# Recognizing an acyl carrier protein with a nanobody

A surface that mixes exposed hydrocarbon with acidic groups poses a chemical problem: a partner must cover the first without stranding the second away from water. The target here, an acyl carrier protein from the Bacillus cereus group, presents such a site across its helices and loops.

Target sequence: MKSISNINDTIQKFVVEIEPRNQLPLELNSNFIDDLWFDSLSFIALIVSIETEYDIEINPENLVLDEIKTIEDLSILIFNTLKEKE

Starting nanobody, the first baseline: QVQLVESGGGLVQTGDSLRLSCAASGRTDSIVAAGWFRQAPGKERELVAAIVVSRGTEYYADFAKGRFTISRDNAKNMLYLRMSSLKPEDTAVYYCAAEARNSGSSRPTYYRYWGQGTQVTVSS

In silico complex, binder last:
Amino acid sequence: MKSISNINDTIQKFVVEIEPRNQLPLELNSNFIDDLWFDSLSFIALIVSIETEYDIEINPENLVLDEIKTIEDLSILIFNTLKEKE
Amino acid sequence: QVQLVESGGGLVQTGDSLRLSCAASGRTDSIVAAGWFRQAPGKERELVAAIVVSRGTEYYADFAKGRFTISRDNAKNMLYLRMSSLKPEDTAVYYCAAEARNSGSSRPTYYRYWGQGTQVTVSS
Repeated sequence: MKSISNINDTIQKFVVEIEPRNQLPLELNSNFIDDLWFDSLSFIALIVSIETEYDIEINPENLVLDEIKTIEDLSILIFNTLKEKE
Repeated sequence: QVQLVESGGGLVQTGDSLRLSCAASGRTDSIVAAGWFRQAPGKERELVAAIVVSRGTEYYADFAKGRFTISRDNAKNMLYLRMSSLKPEDTAVYYCAAEARNSGSSRPTYYRYWGQGTQVTVSS
């Protein structure tokens, strides 16, 4: 099972690939829209990258932007999704 | 290397339906996600709907749920937004957008493409 720390690192890598204005290391409380220059389409691109990386499907209903705002929020969602897959 | 051209905007009345079209050309095989954004005067550009190319997964803003439908015609490289039950607050310039992934890079890079926008005006 992937650790939260590993998932955080993977998310940060994808964030920089999708939006190169960001530079590692990123803060876990960084907000995708407010801090990381993301919009909803770049956020969807991030989700696609994660789904491919971990061979998972993330239910769009779990991607409510009011609740998934930061790197940490997304990491926890991914961790729980992987845990349930086991 | 992707071009997007919107059409189908216009002046309509409250309660009307309208379909927006977005023609994609160029390296369209690089597109991983596409969507519609809108921008009303004095407001920031906001997502309306998006679709994941590989799986067809659809995402909608809360204001669009139940009224708007995104769809894609793979063979024609067309993206559509069907808008129904239109309200004056839907008045905006609507933009087609695509996120493309550079498959020729040793490290993937992503590019954002935008259309020119099409005006939708909903009269009361």

All structures and outcomes here are computed, and none is measured. Each candidate changes the nanobody and is compared with the baseline, the best design so far. Numbering is sequential along each chain, not an antibody scheme.

## Candidate 1

With p.Ala97Val/p.Pro108Tyr, predicted affinity decreases sharply. In CDR3, Ala97 only grazes target Leu41, and Pro108 target Glu17. Both replacements add bulk, but no reliable complex emerges to show whether crowding is responsible.

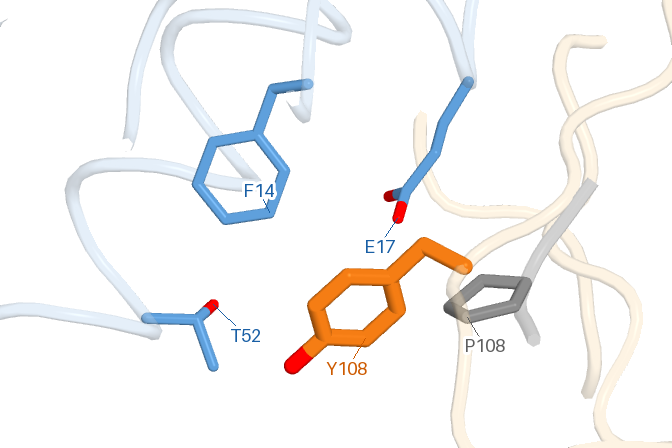
p.Pro108Tyr with target Phe14, Glu17 and Thr52; close-ups show old side chains gray, new ones orange and target residues blue. In every panel, a dashed line is a polar contact in that particular model; only those that persist from model to model count as bonds in the text.

## Candidate 2

The pair p.Gly35Tyr/p.Val52Thr makes predicted binding much weaker. In the baseline, CDR1 Gly35 brushes target Leu41 and CDR2 Val52 rests against target Val48. A ring may not fit where glycine sits, although the uncertain placement leaves this untested.

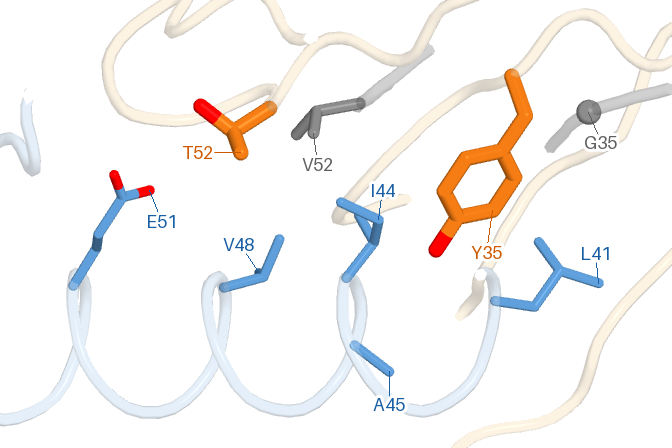
p.Gly35Tyr/p.Val52Thr with target Leu41, Ile44 and Val48.

## Candidate 3

Combining p.Tyr59His/p.Tyr110Phe is expected to reduce affinity greatly. CDR2 Tyr59 covers target Ile44, Pro60 and Leu63, while CDR3 Tyr110 meets target Glu17 and Ile18 and hydrogen-bonds to Ser49. Histidine offers less nonpolar surface and phenylalanine lacks the hydroxyl. Either could matter, and no dependable binding mode remains.

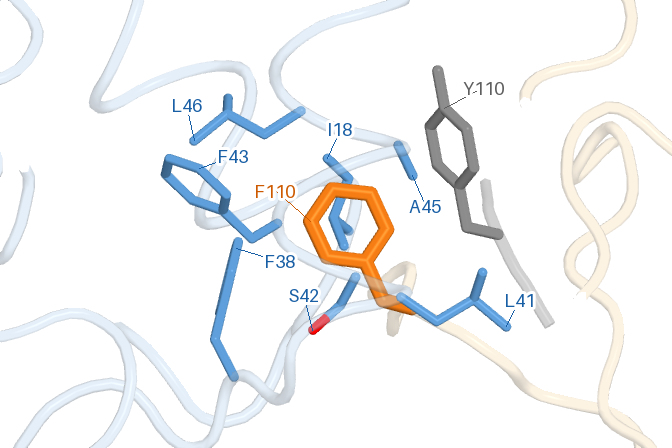
p.Tyr110Phe, overlaid on the baseline pose, with target Ile18, Ser42 and Ala45.

## Candidate 4

With p.Ala34Ser/p.Glu99Ile, predicted affinity increases greatly. CDR1 position 34 still just reaches target Leu41. In CDR3, Ile99 contacts target Leu41 and Ala45 as glutamate did, but hydrocarbon plausibly suits them better than a carboxylate does.

Elsewhere, binder Val32 gains contact with target Val48, binder Pro108 settles against target Glu17, and binder Arg55 hydrogen-bonds to the target's Ile56 backbone. Both changes enter the baseline.

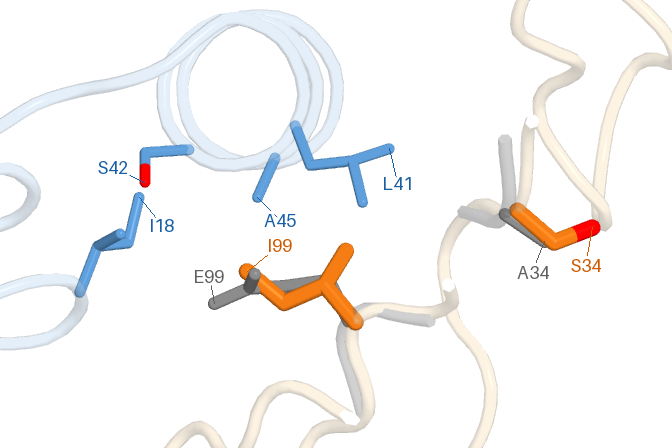
p.Ala34Ser/p.Glu99Ile with target Leu41, Ser42 and Ala45.

## Candidate 5

For p.Ala33Arg/p.Ser34Gly/p.Val52Ser, predicted binding is far weaker. The changes put a long, charged side chain where CDR1 Ala33 skims target Leu41 and Ile44, loosen the adjacent backbone, and shrink the group facing target Val48. Without a credible complex, their effects cannot be separated.

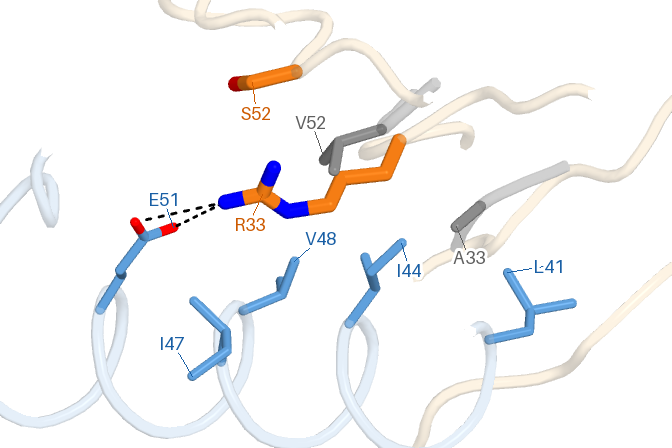
p.Ala33Arg/p.Val52Ser with target Leu41, Ile44 and Val48.

## Candidate 6

Under p.Ser34Asn/p.Ala50Met, predicted affinity decreases. Asn34 loses serine's marginal touch on target Leu41. CDR2 Met50, however, packs against target Leu41 and Ile44, which alanine hardly reached, and binder Ala97 also engages that leucine. This added packing leaves the decline unexplained.

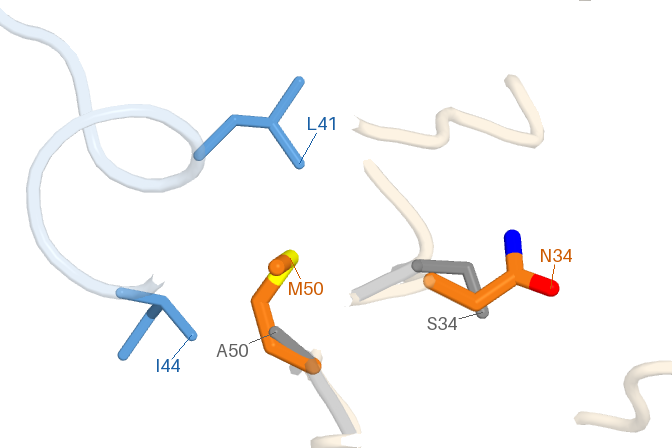
p.Ser34Asn/p.Ala50Met with target Leu41 and Ile44.

## Candidate 7

Introducing p.Ala97Pro/p.Ile99Asn is expected to reduce affinity severely. Asparagine substitutes a polar amide for the hydrocarbon against target Leu41 and Ala45, and proline may strain the base of CDR3. Both explanations are tentative, since the nanobody finds no well-defined position.

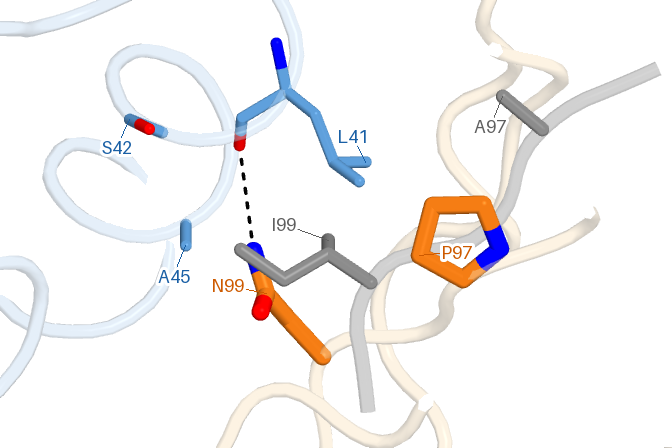
p.Ala97Pro/p.Ile99Asn with target Leu41, Ser42 and Ala45.

## Candidate 8

Predicted binding with p.Ala33Met/p.Tyr59Ile is much weaker. Both replacements are hydrophobic, yet the pose is unreliable. Methionine may be too long beside target Leu41, or isoleucine may fail to span target Ile44, Pro60 and Leu63 as the flat tyrosine ring does.

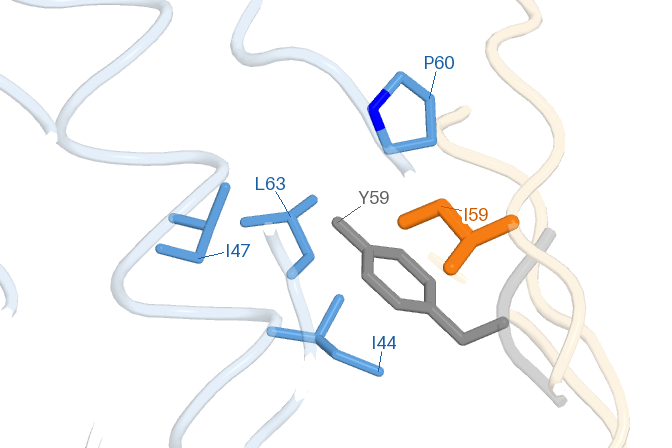
p.Tyr59Ile with target Ile44, Pro60 and Leu63.

## Candidate 9

The combination p.Ala33Pro/p.Tyr59Thr brings a large decrease in predicted affinity. Threonine retains a hydroxyl but lacks the ring that covers target Ile44, Pro60 and Leu63, while proline constrains CDR1. No trustworthy arrangement distinguishes these possible costs.

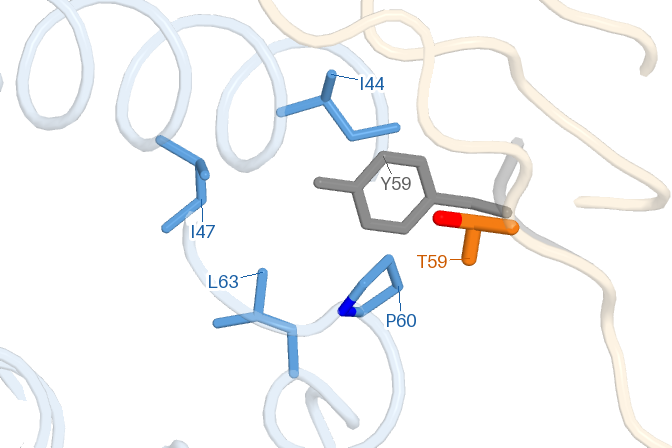
p.Tyr59Thr, overlaid on the baseline pose, with target Ile44, Pro60 and Leu63.

## Candidate 10

With p.Ile99Glu/p.Gly104Ser, predicted binding is far weaker. Restored Glu99 still meets target Leu41 and Ala45, but binder Val32 leaves target Val48, and binder Arg112 loses a hydrogen bond to target Ser42. CDR3 position 104 makes no lasting contact in either form. Together with candidate 4, this suggests that charge is costly at position 99, though neither comparison isolates it.

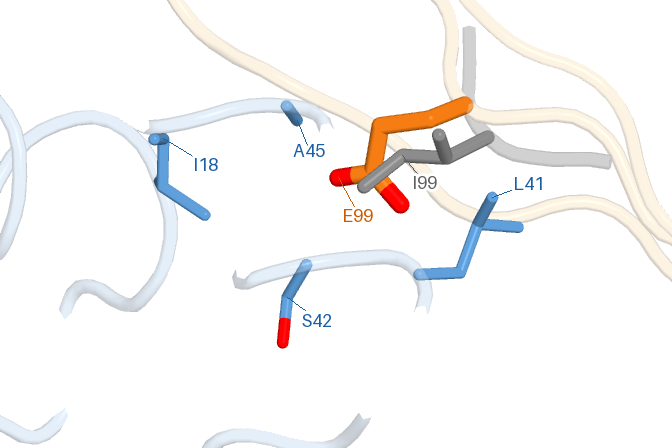
p.Ile99Glu with target Leu41, Ser42 and Ala45.

## Candidate 11

Making p.Arg55Asn/p.Tyr110Phe is expected to reduce affinity. CDR2 Arg55 forms a salt bridge with target Glu57 and a hydrogen bond to the Ile56 backbone, whereas the shorter, neutral Asn55 merely brushes target Glu51. Phe110 preserves packing on target Glu17, Ile18 and Ala45 but cannot hydrogen-bond to Ser49. The lost polar interactions probably account for the decline.

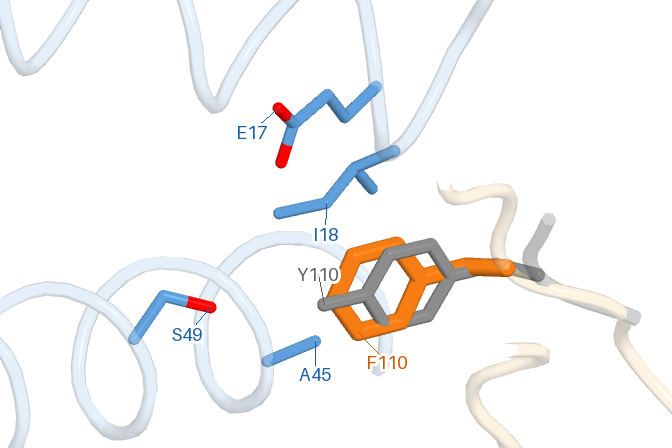
p.Tyr110Phe with target Glu17, Ile18, Ala45 and Ser49.

## Candidate 12

For p.Ala33Ser/p.Tyr59Asp/p.Tyr110Met, predicted affinity decreases steeply. Ser33 gains packing on target Leu41 and Ile44 and a hydrogen bond to the leucine's backbone. Asp59 exchanges tyrosine's broad contact for a hydrogen bond to target Ser40, and Met110 retains only target Ile18.

The nanobody shifts, its framework Phe37 gaining target Asp39 while CDR2 loses contacts with target Val48, Ile56 and Pro60. New hydrogen bonds apparently cannot make up for the lost aromatic packing.

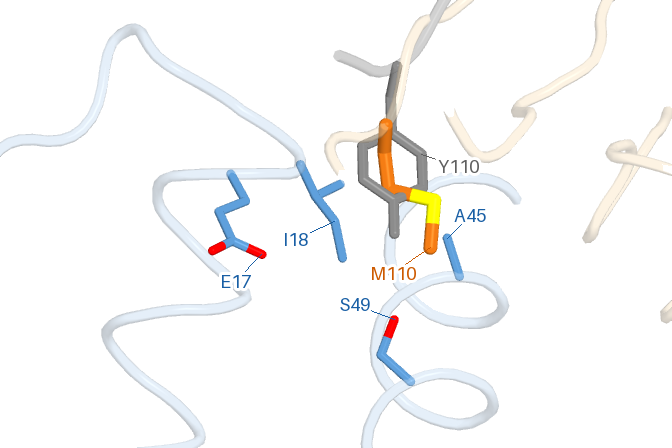
p.Tyr110Met with target Glu17, Ile18, Ala45 and Ser49.

## Candidate 13

The set p.Ala33Trp/p.Ile99Ser/p.Pro108Arg is expected to reduce affinity greatly. Beside target Leu41, it adds a bulky ring and removes isoleucine's hydrocarbon. Arginine could in principle pair with target Glu17, which proline contacts, but no convincing complex supports this.

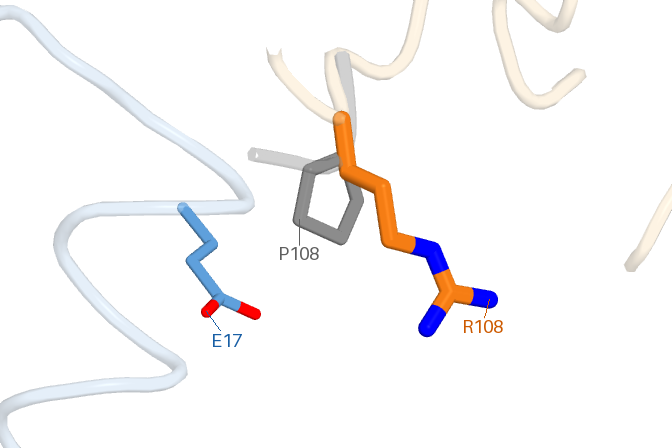
p.Pro108Arg, overlaid on the baseline pose, with target Glu17.

## Candidate 14

With p.Ser34Met/p.Val52Thr/p.Glu58Arg, predicted binding is stronger. Met34 makes no persistent target contact, Thr52 maintains valine's packing on target Val48, and CDR2 Arg58 grazes target Pro60 as glutamate did. These contacts do not explain the gain, although reversing a negative charge may suit an acidic target. All three changes join the baseline.

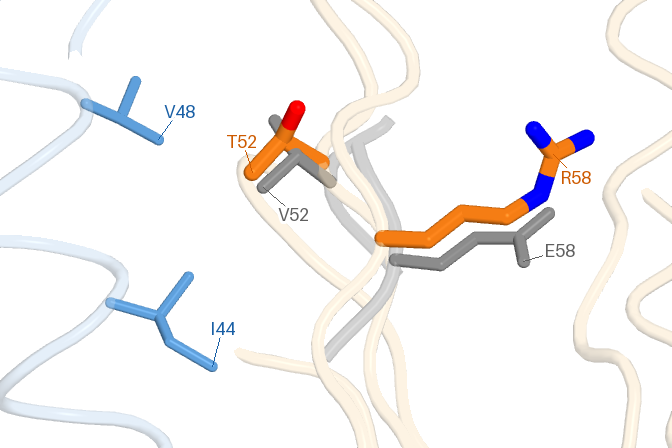
p.Val52Thr/p.Glu58Arg with target Ile44 and Val48.

## Candidate 15

The pair p.Ala33Val/p.Arg112Gln is expected to enhance affinity. Val33 packs against target Leu41 and Ile44, where alanine only skimmed the latter. In CDR3, Gln112 trades arginine's salt bridge to target Asp39 and hydrogen bond to Ser42 for a hydrogen bond to Asp39 and packing on Leu41.

Binder Ile99 gains contact with target Ser42, while binder Val32 loses target Val48. Fuller coverage of the target's leucine may explain the benefit. Both changes carry forward.

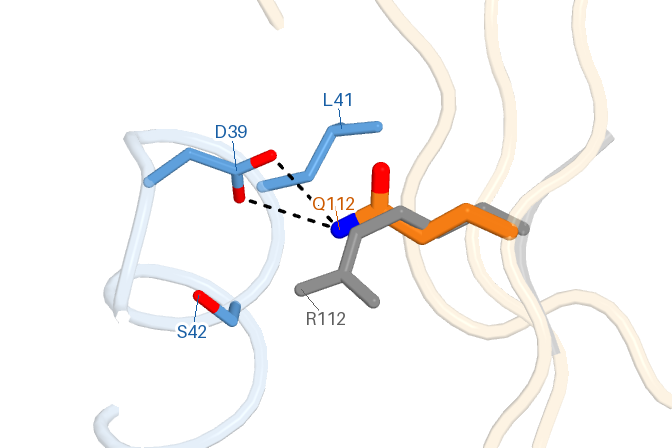
p.Arg112Gln with target Asp39, Leu41 and Ser42.

## Candidate 16

With p.Ile99Val/p.Gln112Arg, predicted affinity decreases. The shorter Val99 keeps target Leu41 but loses Ser42 and Ala45, and binder Phe37 leaves target Ser40. Arg112 still touches target Leu41 and regains its salt bridge to Asp39 and hydrogen bond to Ser42, which seemingly cannot offset the lost packing.

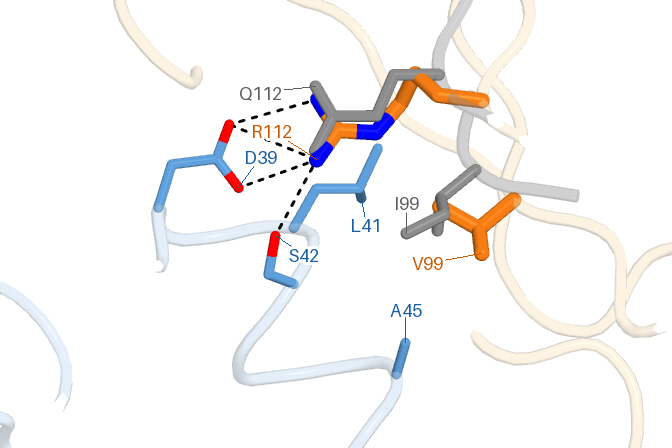
p.Ile99Val/p.Gln112Arg with target Asp39, Leu41, Ser42 and Ala45.

## What the predictions favor

Candidate 15 is the best overall, with a confidently modelled interface and much stronger predicted binding than the start. It carries p.Ala33Val/p.Ala34Met/p.Val52Thr/p.Glu58Arg/p.Glu99Ile/p.Arg112Gln.

Final sequence: QVQLVESGGGLVQTGDSLRLSCAASGRTDSIVVMGWFRQAPGKERELVAAITVSRGTRYYADFAKGRFTISRDNAKNMLYLRMSSLKPEDTAVYYCAAIARNSGSSRPTYYQYWGQGTQVTVSS

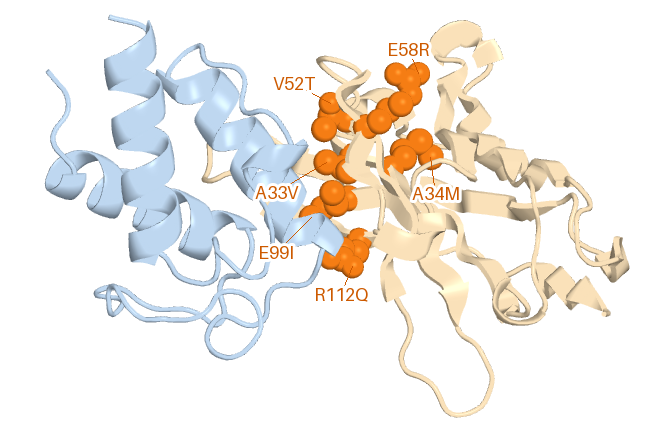
The final complex, with the target pale blue, the binder pale orange and side chains differing from the start as orange spheres.

The predictions favor fitted nonpolar packing around target Leu41, Ile44 and Ala45, supplied by binder Val33, Ile99 and framework Phe37. On either side, they favor tyrosines: binder Tyr59 over target Ile44, Pro60 and Leu63, and binder Tyr110 against target Glu17 and Ile18, bonding to Ser49. A compact, branched binder residue at 52 suits target Val48.

The target's acids take cations or hydrogen-bond donors: binder Arg55 meets Glu57, framework Lys65 meets Glu61, and neutral Gln112 suffices for Asp39.

Because the changes come in groups, individual preferences remain inferences. The predictions argue against polar or shorter side chains at binder position 99, long or bulky ones at 33, and replacing either tyrosine.